Designing a Minibinder for a VapC Family Toxin

A tyrosine, with its broad aromatic ring and polar tip, sits among helical leucines on the target, a VapC family toxin of a type II toxin-antitoxin system from Cyanophyceae. Every structure and binding effect described here is a computed prediction, not an experimental finding.

The target sequence is: MKVLFDTSVLVAAFEVSHSRHSVCLPWLQRAQEKEIDGYLSTHTLAELYSVLTRLPVRPPISPPLAQRLVDSKLRLKSGNHKRFLLV

The starting binder, a helical protein of 74 residues, is: SSESRRLRALFEALKIIINMLNSPEAQEVMNGEEADSEEARILRAIKEVLEAFAEYAAEVDPELGREMFAALNA

Predicted starting complex, target first:
């Protein structure tokens, strides 16, 4: 079974206190255990990057990372249709 | 500590992204003929953020930091 994971499912799976954590984490685990074929679009990856940089554990952004943030932001609107298989 | 426990839970959930980054497909996108693509830049940005998380995790829980770096470089 092929499943395209969106950002909201990932956020819920990553945060134990999220109201949907207990529903979303098992889906991610099924993809990890290869019971399903989980995919992420480039668009979802770009949104995930934004989520990860806002977590309370995020470090200061380094100059090379800041440049990649600018580049990614400029290209997020360019039609990100590639999908990556979660393994 | 509660922060260490939270970081370990986050690491377990992030393993699937880390494994995807280490896959031959993702490595070819990041380092192959398409290295200037939008996809490659986003993948490298994700890896760098995860490396930054590993550095922070190492300050909080040194063993966790070592585990995260090992996974990122697998």
């Amino acid at each position: 079974m092929k499943v395209l994971f969106d950002t909201s499912v990932l956020v819920a799976a990553f945060e134990v206190s999220h109201s949907r954590h207990s529903v979303c984490l098992p889906w991610l685990q099924r993809a990890q255990e290869k019971e399903i074929d989980g995919y992420l679009s480039t668009h979802t990856l770009a949104e995930l990057y934004s989520v990860l940089t806002r977590l309370p554990v995020r470090p200061p952004i380094s100059p090379p990372l800041a440049q990649r943030l600018v580049d990614s932001k400029l290209r997020l609107k360019s039609g990100n249709h590639k999908r990556f298989l979660l393994v | 500590s509660s922060e260490s426990r939270r970081l370990r839970a986050l690491f377990e959930a992030l393993k699937i992204i880390i494994n995807m980054l280490n896959s031959p497909e993702a490595q070819e996108v990041m380092n192959g003929e398409e290295a200037d693509s939008e996809e490659a830049r986003i993948l490298r940005a994700i890896k760098e953020v995860l490396e930054a998380f590993a550095e922070y995790a190492a300050e909080v829980d040194p063993e966790l930091g070592r585990e995260m770096f090992a996974a990122l470089n697998a």

In the starting model, the binder's first helix lies against target Phe14, Leu28 and Leu48. Its third helix runs past target Leu45, Tyr49 and Leu52 to the loop holding Val57 and Pro59. This design is the first running best, and each mutant is built on, and compared with, the running best of the moment.

Is A52R+F53R a help, a hindrance, or neither for binding? Neither, by prediction, and the running best stays. Binder Phe53 rests against target Val57, Arg58 and Pro59, whereas arginine hydrogen-bonds to their backbone and that of Leu52. Binder Arg52 only grazes target Pro59, where alanine sits snugly. The new bonds may merely repay the lost nonpolar contact.

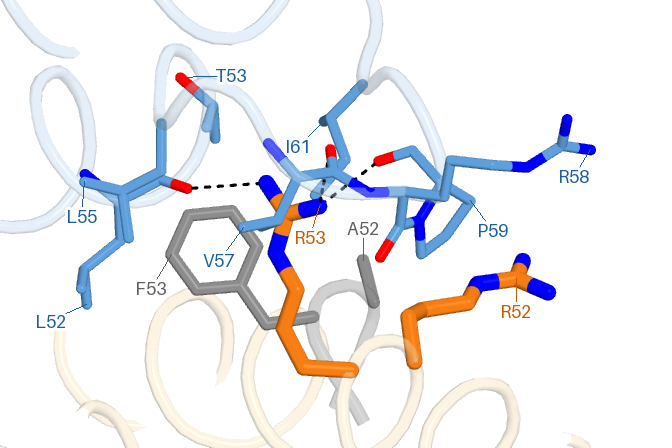
F53R and A52R near target Leu52, Val57, Arg58 and Pro59, with old side chains gray, new ones orange and target residues blue. These views use one predicted model apiece and draw its polar contacts as dashes; some don't hold up in repeat predictions, and the text doesn't count them.

Is E3Q+V49I tolerated without loss of affinity? Yes, predicted affinity is about unchanged, and the changes are not kept. Neither residue at binder position 3 touches the target steadily. Isoleucine at 49 keeps valine's contacts with target Tyr49 and Leu52 and trades Leu65 for Thr53, apparently an even exchange.

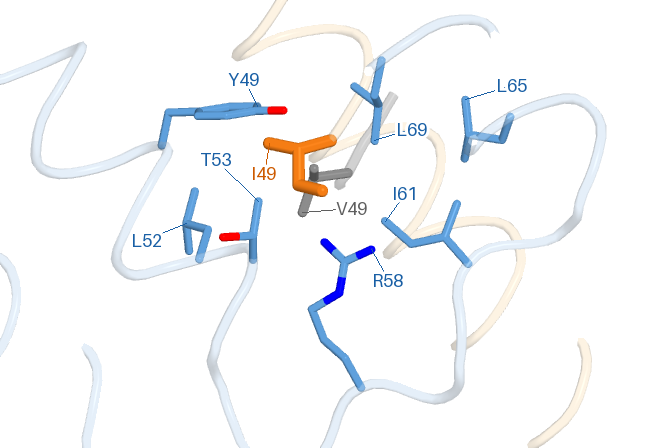
V49I among target Tyr49, Leu52, Thr53 and Leu65.

Would V29S+E48W strengthen the binder's grip? No, the predicted grip is far weaker, with no reliable placement on the target, and the mutant is dropped. In the running best, binder Val29 touches target Lys82 and Phe84, while Glu48 touches target Leu65 and forms a salt bridge with Arg68. Lost nonpolar contact, lost charge or tryptophan's bulk could each be responsible.

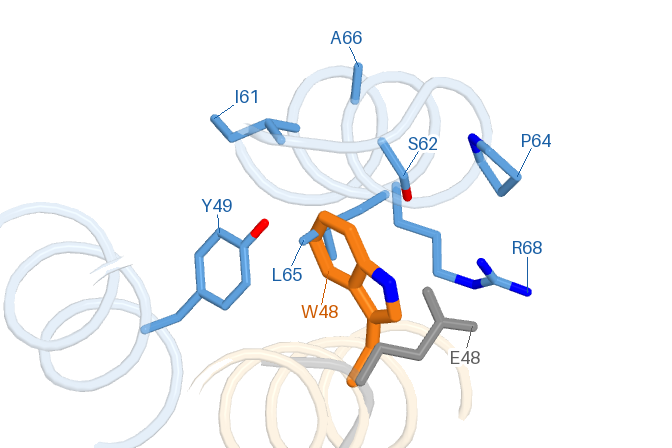
E48W laid onto the earlier design's pose, near target Leu65 and Arg68.

Is binding diminished in the E39L+F53H mutant? No, predicted binding is enhanced, and this becomes the running best. Leucine at binder position 39 keeps glutamate's contact with target Thr42 and exchanges Lys82 for Arg83 and Leu85. Histidine at 53 gives up target Arg58 and Pro59, but touches Leu55 and Val57 and hydrogen-bonds to the Leu52 backbone. A compact ring with a polar group plausibly suits this helix end, though the changes cannot be credited separately.

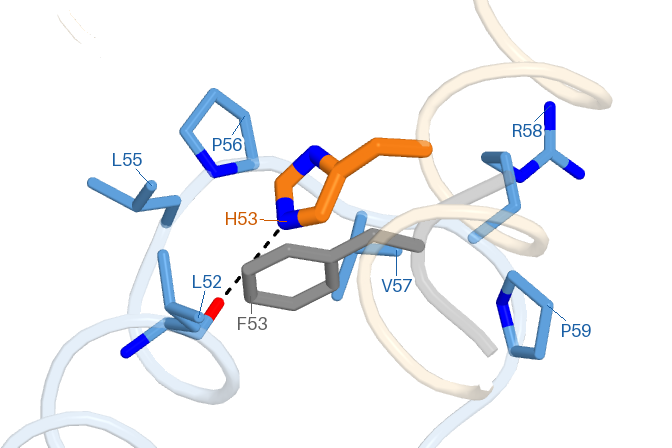
F53H beside target Leu52, Leu55 and Val57.

What is the verdict on S23K: help, hindrance, or neither? A help, the prediction says, and it is carried forward. Binder Ser23, in a loop, only brushes target Leu86. The longer lysine lies against Val87, the last residue of the target sequence, and hydrogen-bonds to its backbone. This change stands alone, so the gain is its own, probably through reach and a positively charged tip.

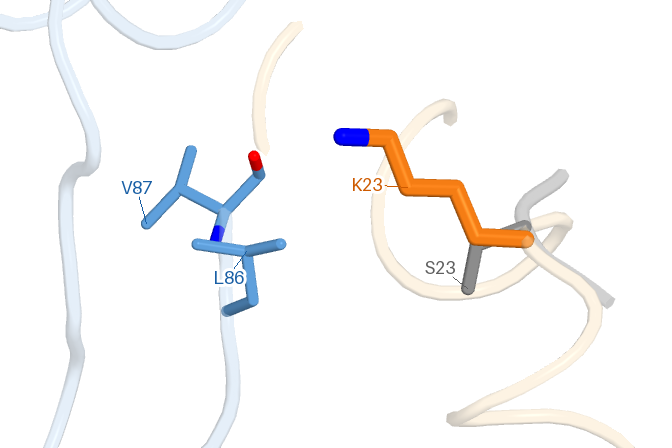
S23K beside target Leu86 and Val87.

Can L39Q+H53F be made without losing affinity? No, predicted affinity falls sharply, and the running best stands. Binder position 39 exchanges contact with target Arg83 for Leu85 and a hydrogen bond to Thr42. Phenylalanine at 53 touches target Val57 but loses Leu55 and cannot make histidine's bond to Leu52. That bond may matter, but both recently improved positions change together here.

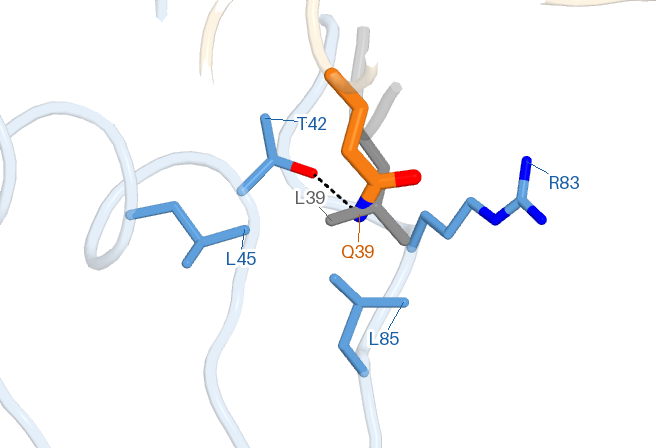
L39Q near target Thr42, Arg83 and Leu85.

Would I16N+L50V tighten the hold on the target? No, the modelled hold is much weaker, no trustworthy complex emerges, and the pair is discarded. Binder Ile16 normally lies against target Leu28 and Gln29, and Leu50 against target Leu52. Making one polar and the other shorter probably strips away useful hydrophobic contact.

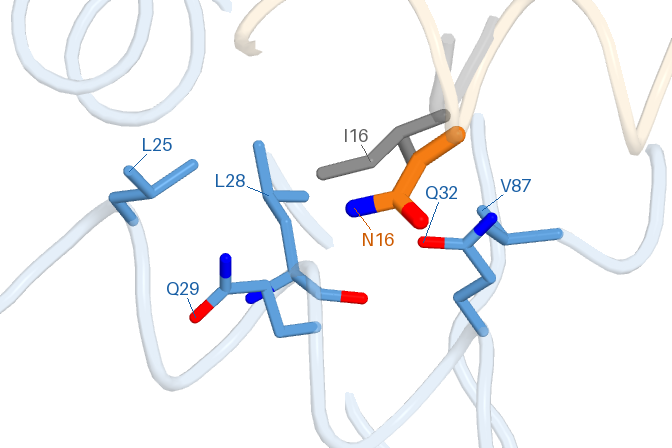
I16N laid onto the earlier design's pose, near target Leu28 and Gln29.

Does R6A+E38Y diminish binding? No, predicted binding is about level, and the running best is unchanged. Binder Arg6 only skims target Val57, so alanine has little to lose. Tyrosine at 38 keeps target Thr42 and reaches Ser72 and Leu76, giving up glutamate's contacts with Gly79 and Asn80, including a backbone hydrogen bond. The two arrangements seem comparable.

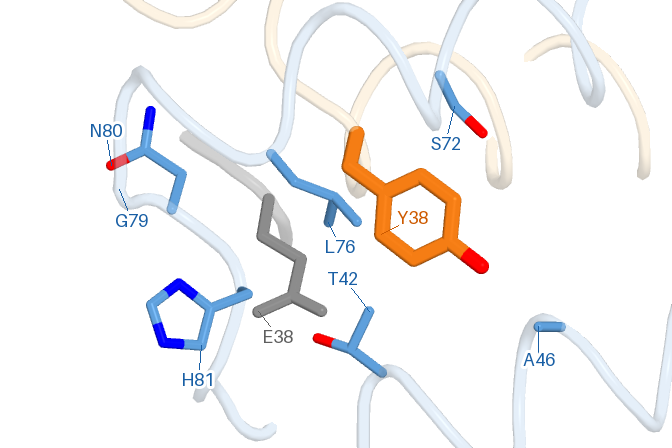
E38Y near target Thr42, Ser72, Leu76 and Asn80.

Does E3V+A26M help binding, hinder it, or neither? Neither, really, in the prediction, so it is left behind. Both binder positions begin without steady target contact. Valine now grazes target Val57 and methionine reaches Leu85, but binder Ile17 loses target Phe14 and Lys23 loses its close fit against Val87. Gains and losses may cancel.

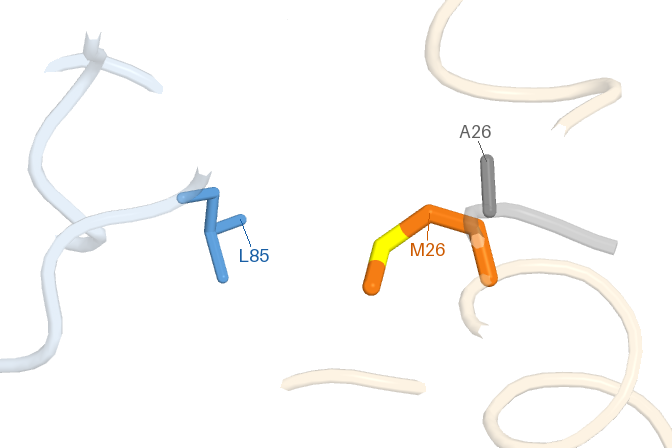
A26M beside target Leu85.

Is V49A tolerated? Yes, with computed affinity essentially unchanged, though it is not adopted. Alanine loses valine's contact with target Thr53 but still touches Tyr49 and Leu52. Together with the earlier isoleucine, this suggests that binder position 49 accepts nonpolar side chains of several sizes.

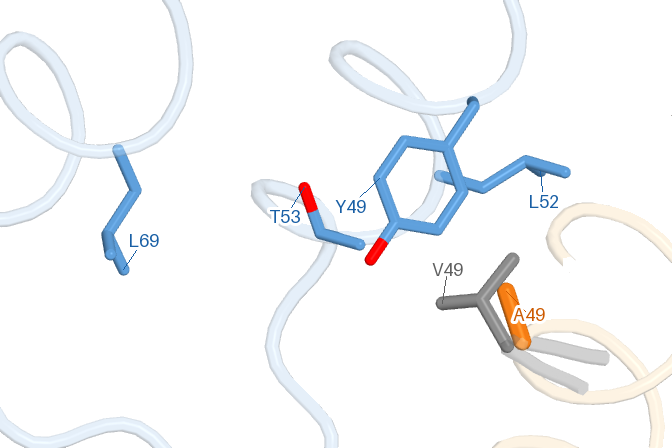
V49A near target Tyr49, Leu52 and Thr53.

Would E25R+Y56F strengthen the grip? No, it greatly weakens the predicted grip and is set aside. Binder Glu25 touches target Leu85, but in a shifted pose the arginine pairs with target Asp37 and sits close to the like charge of Lys34. Phenylalanine at 56 keeps target Arg58 and Pro59 but loses Val57. Binder Ile17 and Ile42 also lose contacts, so the new salt bridge may come at the expense of the wider fit.

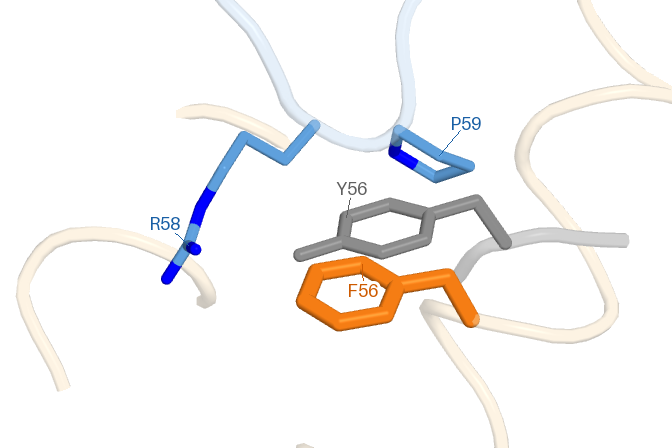
Y56F near target Arg58 and Pro59, with the old binder laid onto the new pose.

Is binding diminished in the K23L mutant? Yes, predicted binding is diminished, and lysine stays. Leucine still touches target Val87 but cannot hydrogen-bond to its backbone with its side chain. Nonpolar contact alone therefore seems insufficient at binder position 23.

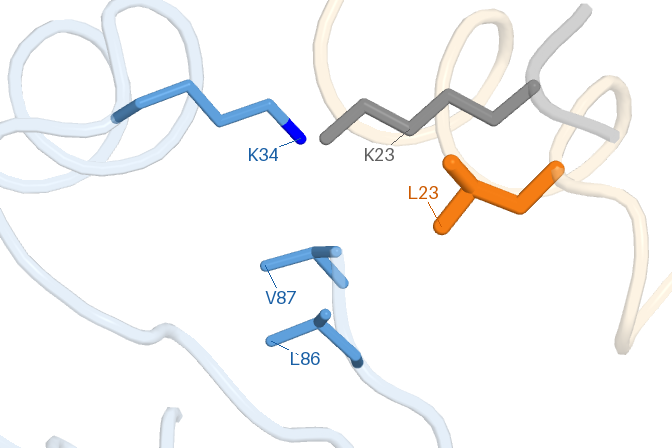
K23L near target Leu86 and Val87.

Is I16Q+L43V a help, a hindrance, or neither? A severe hindrance by prediction, leaving the binder's placement uncertain, and it is not kept. In the running best, binder Ile16 meets target Leu28 and Gln29, and Leu43 meets target Leu45 and Leu85. Once again a polar residue at 16 comes with a shortened leucine, so either could carry the blame.

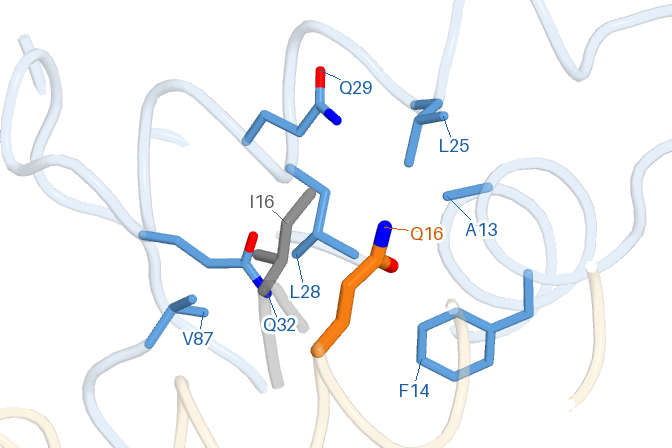
I16Q near target Leu28 and Gln29.

Is K23E+E38D tolerated without loss of affinity? No, predicted affinity is lost, and the running best holds. Glutamate at binder position 23 touches target Val87 without lysine's hydrogen bond, as leucine does. The shorter aspartate at 38 touches target Leu76 instead of Thr42, Gly79 and Asn80, and loses the bond to the Asn80 backbone. Both losses may contribute.

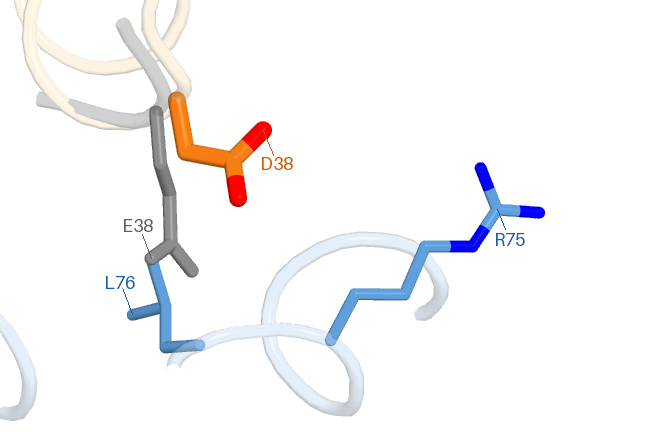
E38D near target Arg75 and Leu76, with the old binder laid onto the new pose.

Would L10E+I16M give a firmer grip? No, the computed grip is far weaker, no dependable binding arrangement is found, and the mutant is dropped. Binder Leu10 normally touches target Leu55, an unwelcoming neighbor for a charge. Methionine at 16 is still nonpolar but may fit target Leu28 and Gln29 less well than branched isoleucine. The two effects cannot be separated.

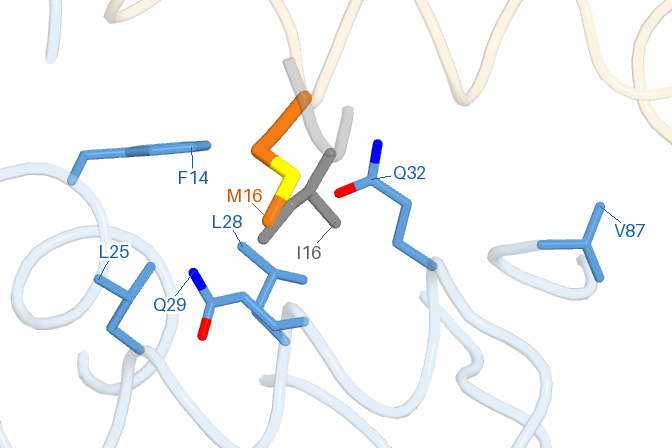
I16M near target Leu28 and Gln29.

Does binding suffer in the I16F+I17V mutant? Yes, predicted binding is diminished, and both isoleucines stay. Phenylalanine at binder position 16 keeps target Leu28, loses Gln29, and reaches Phe5, Leu10, Gln32, Leu40 and Val87. Valine at 17 keeps isoleucine's partners, target Phe14 and Leu48. The contacts do not explain the decline, a reminder that touching more residues need not mean fitting better.

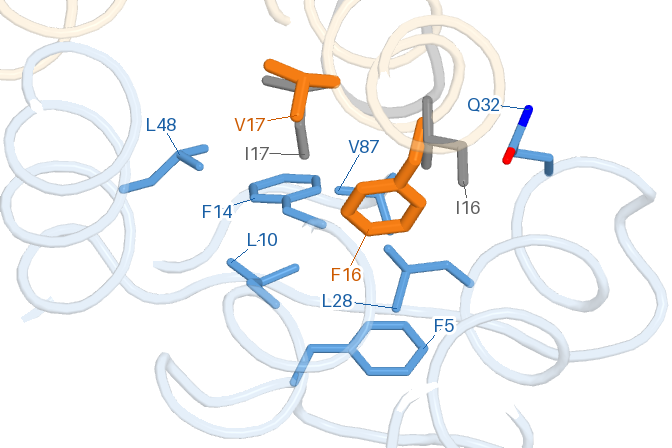
I16F and I17V among target Phe5, Leu10, Phe14, Leu28, Gln32, Leu48 and Val87.

What does R6H+A13P do for binding: help, hinder, or neither? It is predicted to help, and becomes the running best. Histidine at binder position 6 only brushes target Pro56 and Val57, much as arginine brushes Val57. Proline at 13 keeps alanine's contact with target Phe14 and adds Ala13 and Leu25. Proline usually strains a helix, but its compact ring may fill this nonpolar spot well, although no mutant tests it alone.

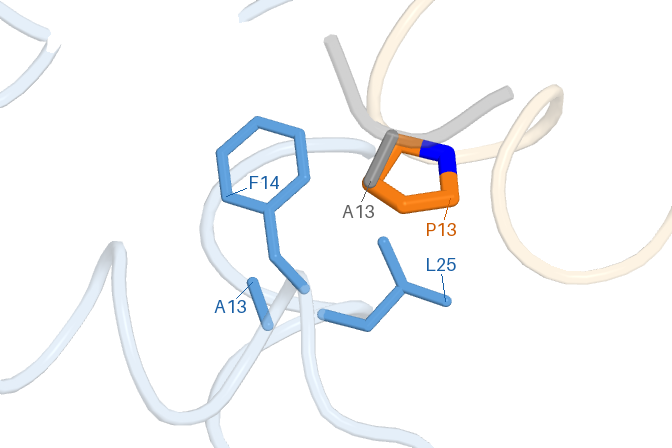
A13P against target Ala13, Phe14 and Leu25.

Is E12P+V29I tolerated without loss of affinity? Yes, predicted affinity even improves, and both changes are carried forward. Binder Glu12 grazes target Leu25 and Gln29, and proline grazes only Leu25. Isoleucine at 29 just reaches target Leu85, where valine by now has no steady contact, and binder Met20 also gains Leu85. These small differences do not clearly explain the improvement.

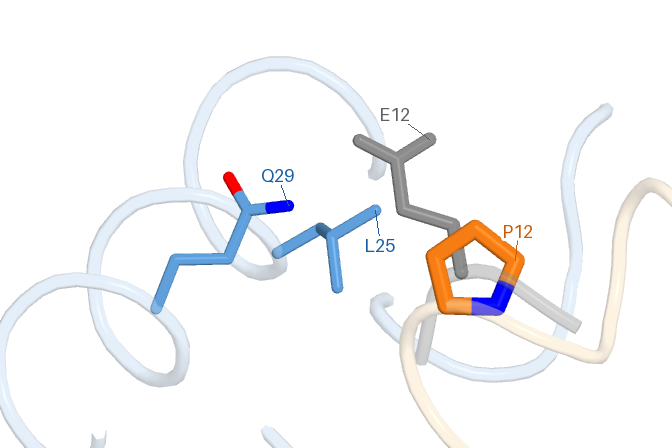
E12P near target Leu25 and Gln29.

Would E3R+L10G strengthen the binder's hold? No, the predicted hold is much weaker, and the mutant is rejected. Binder Glu3 lightly touches target Val57, and Leu10 lightly touches target Phe14, Leu55 and Val57. Neither replacement makes steady contact, the pose shifts, and binder His53 loses target Leu55 and its bond to Leu52. Glycine may loosen the helix or remove support for neighboring side chains, though arginine could also contribute.

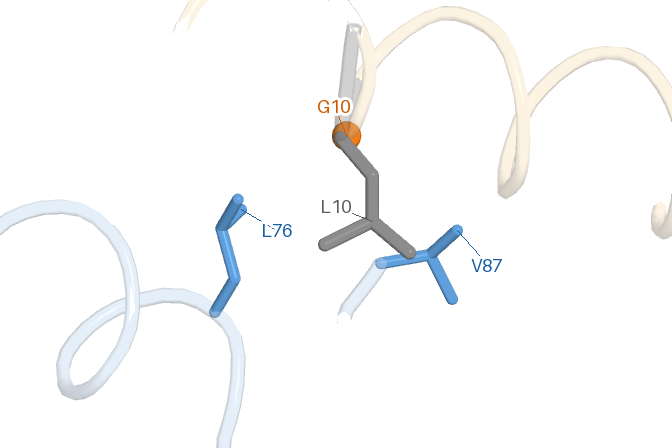
L10G with the old binder laid onto the new pose, and target Leu76 and Val87 drawn.

The overall best design carries R6H+E12P+A13P+S23K+V29I+E39L+F53H. It is predicted to bind far better than the starting design, with a confidently modelled interface.

Its sequence is: SSESRHLRALFPPLKIIINMLNKPEAQEIMNGEEADSELARILRAIKEVLEAHAEYAAEVDPELGREMFAALNA

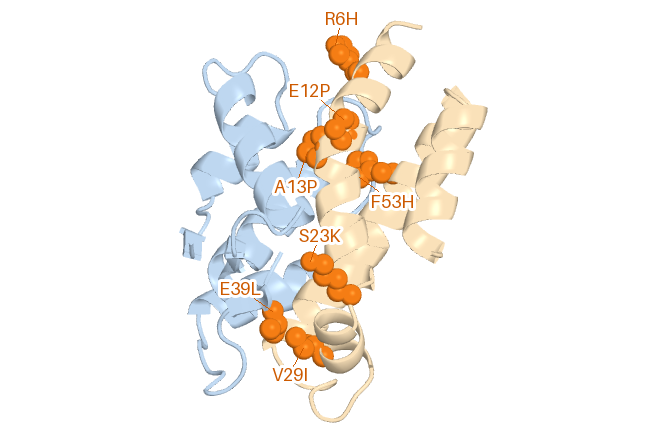
The final complex, with the target pale blue, the binder pale orange and side chains that differ from the start as orange spheres.

The predictions favor a broad nonpolar face on the binder. On its first helix, Pro13, Leu14 and Ile17 surround target Phe14, Ile16 meets target Leu28, and Met20 meets target Leu40, Leu85 and Val87. On its third helix, Ile42, Leu43 and Ile46 cover target Leu45, while Ala45, Ile46, Val49 and Leu50 line target Tyr49 and Leu52. Binder Tyr56 lies along the target loop from Val57 to Pro59.

At the edges, the predictions favor side chains that hydrogen-bond to the target's backbone. Binder Lys23 at target Val87 has the clearest support. Binder His53 at target Leu52 is favored together with Leu39, although arginine, tried with A52R, makes a bond there without any gain. Binder position 49 accepts alanine, valine or isoleucine, and positions 3 and 6 appear permissive.

The predictions argue against leucine or glutamate at binder position 23, replacing Ile16, putting a charge or glycine at 10, shortening Leu43 or Leu50, and the pairs V29S+E48W and E25R+Y56F. Apart from K23L, these warnings all come from paired changes, so they mark positions to treat carefully without settling which change is responsible.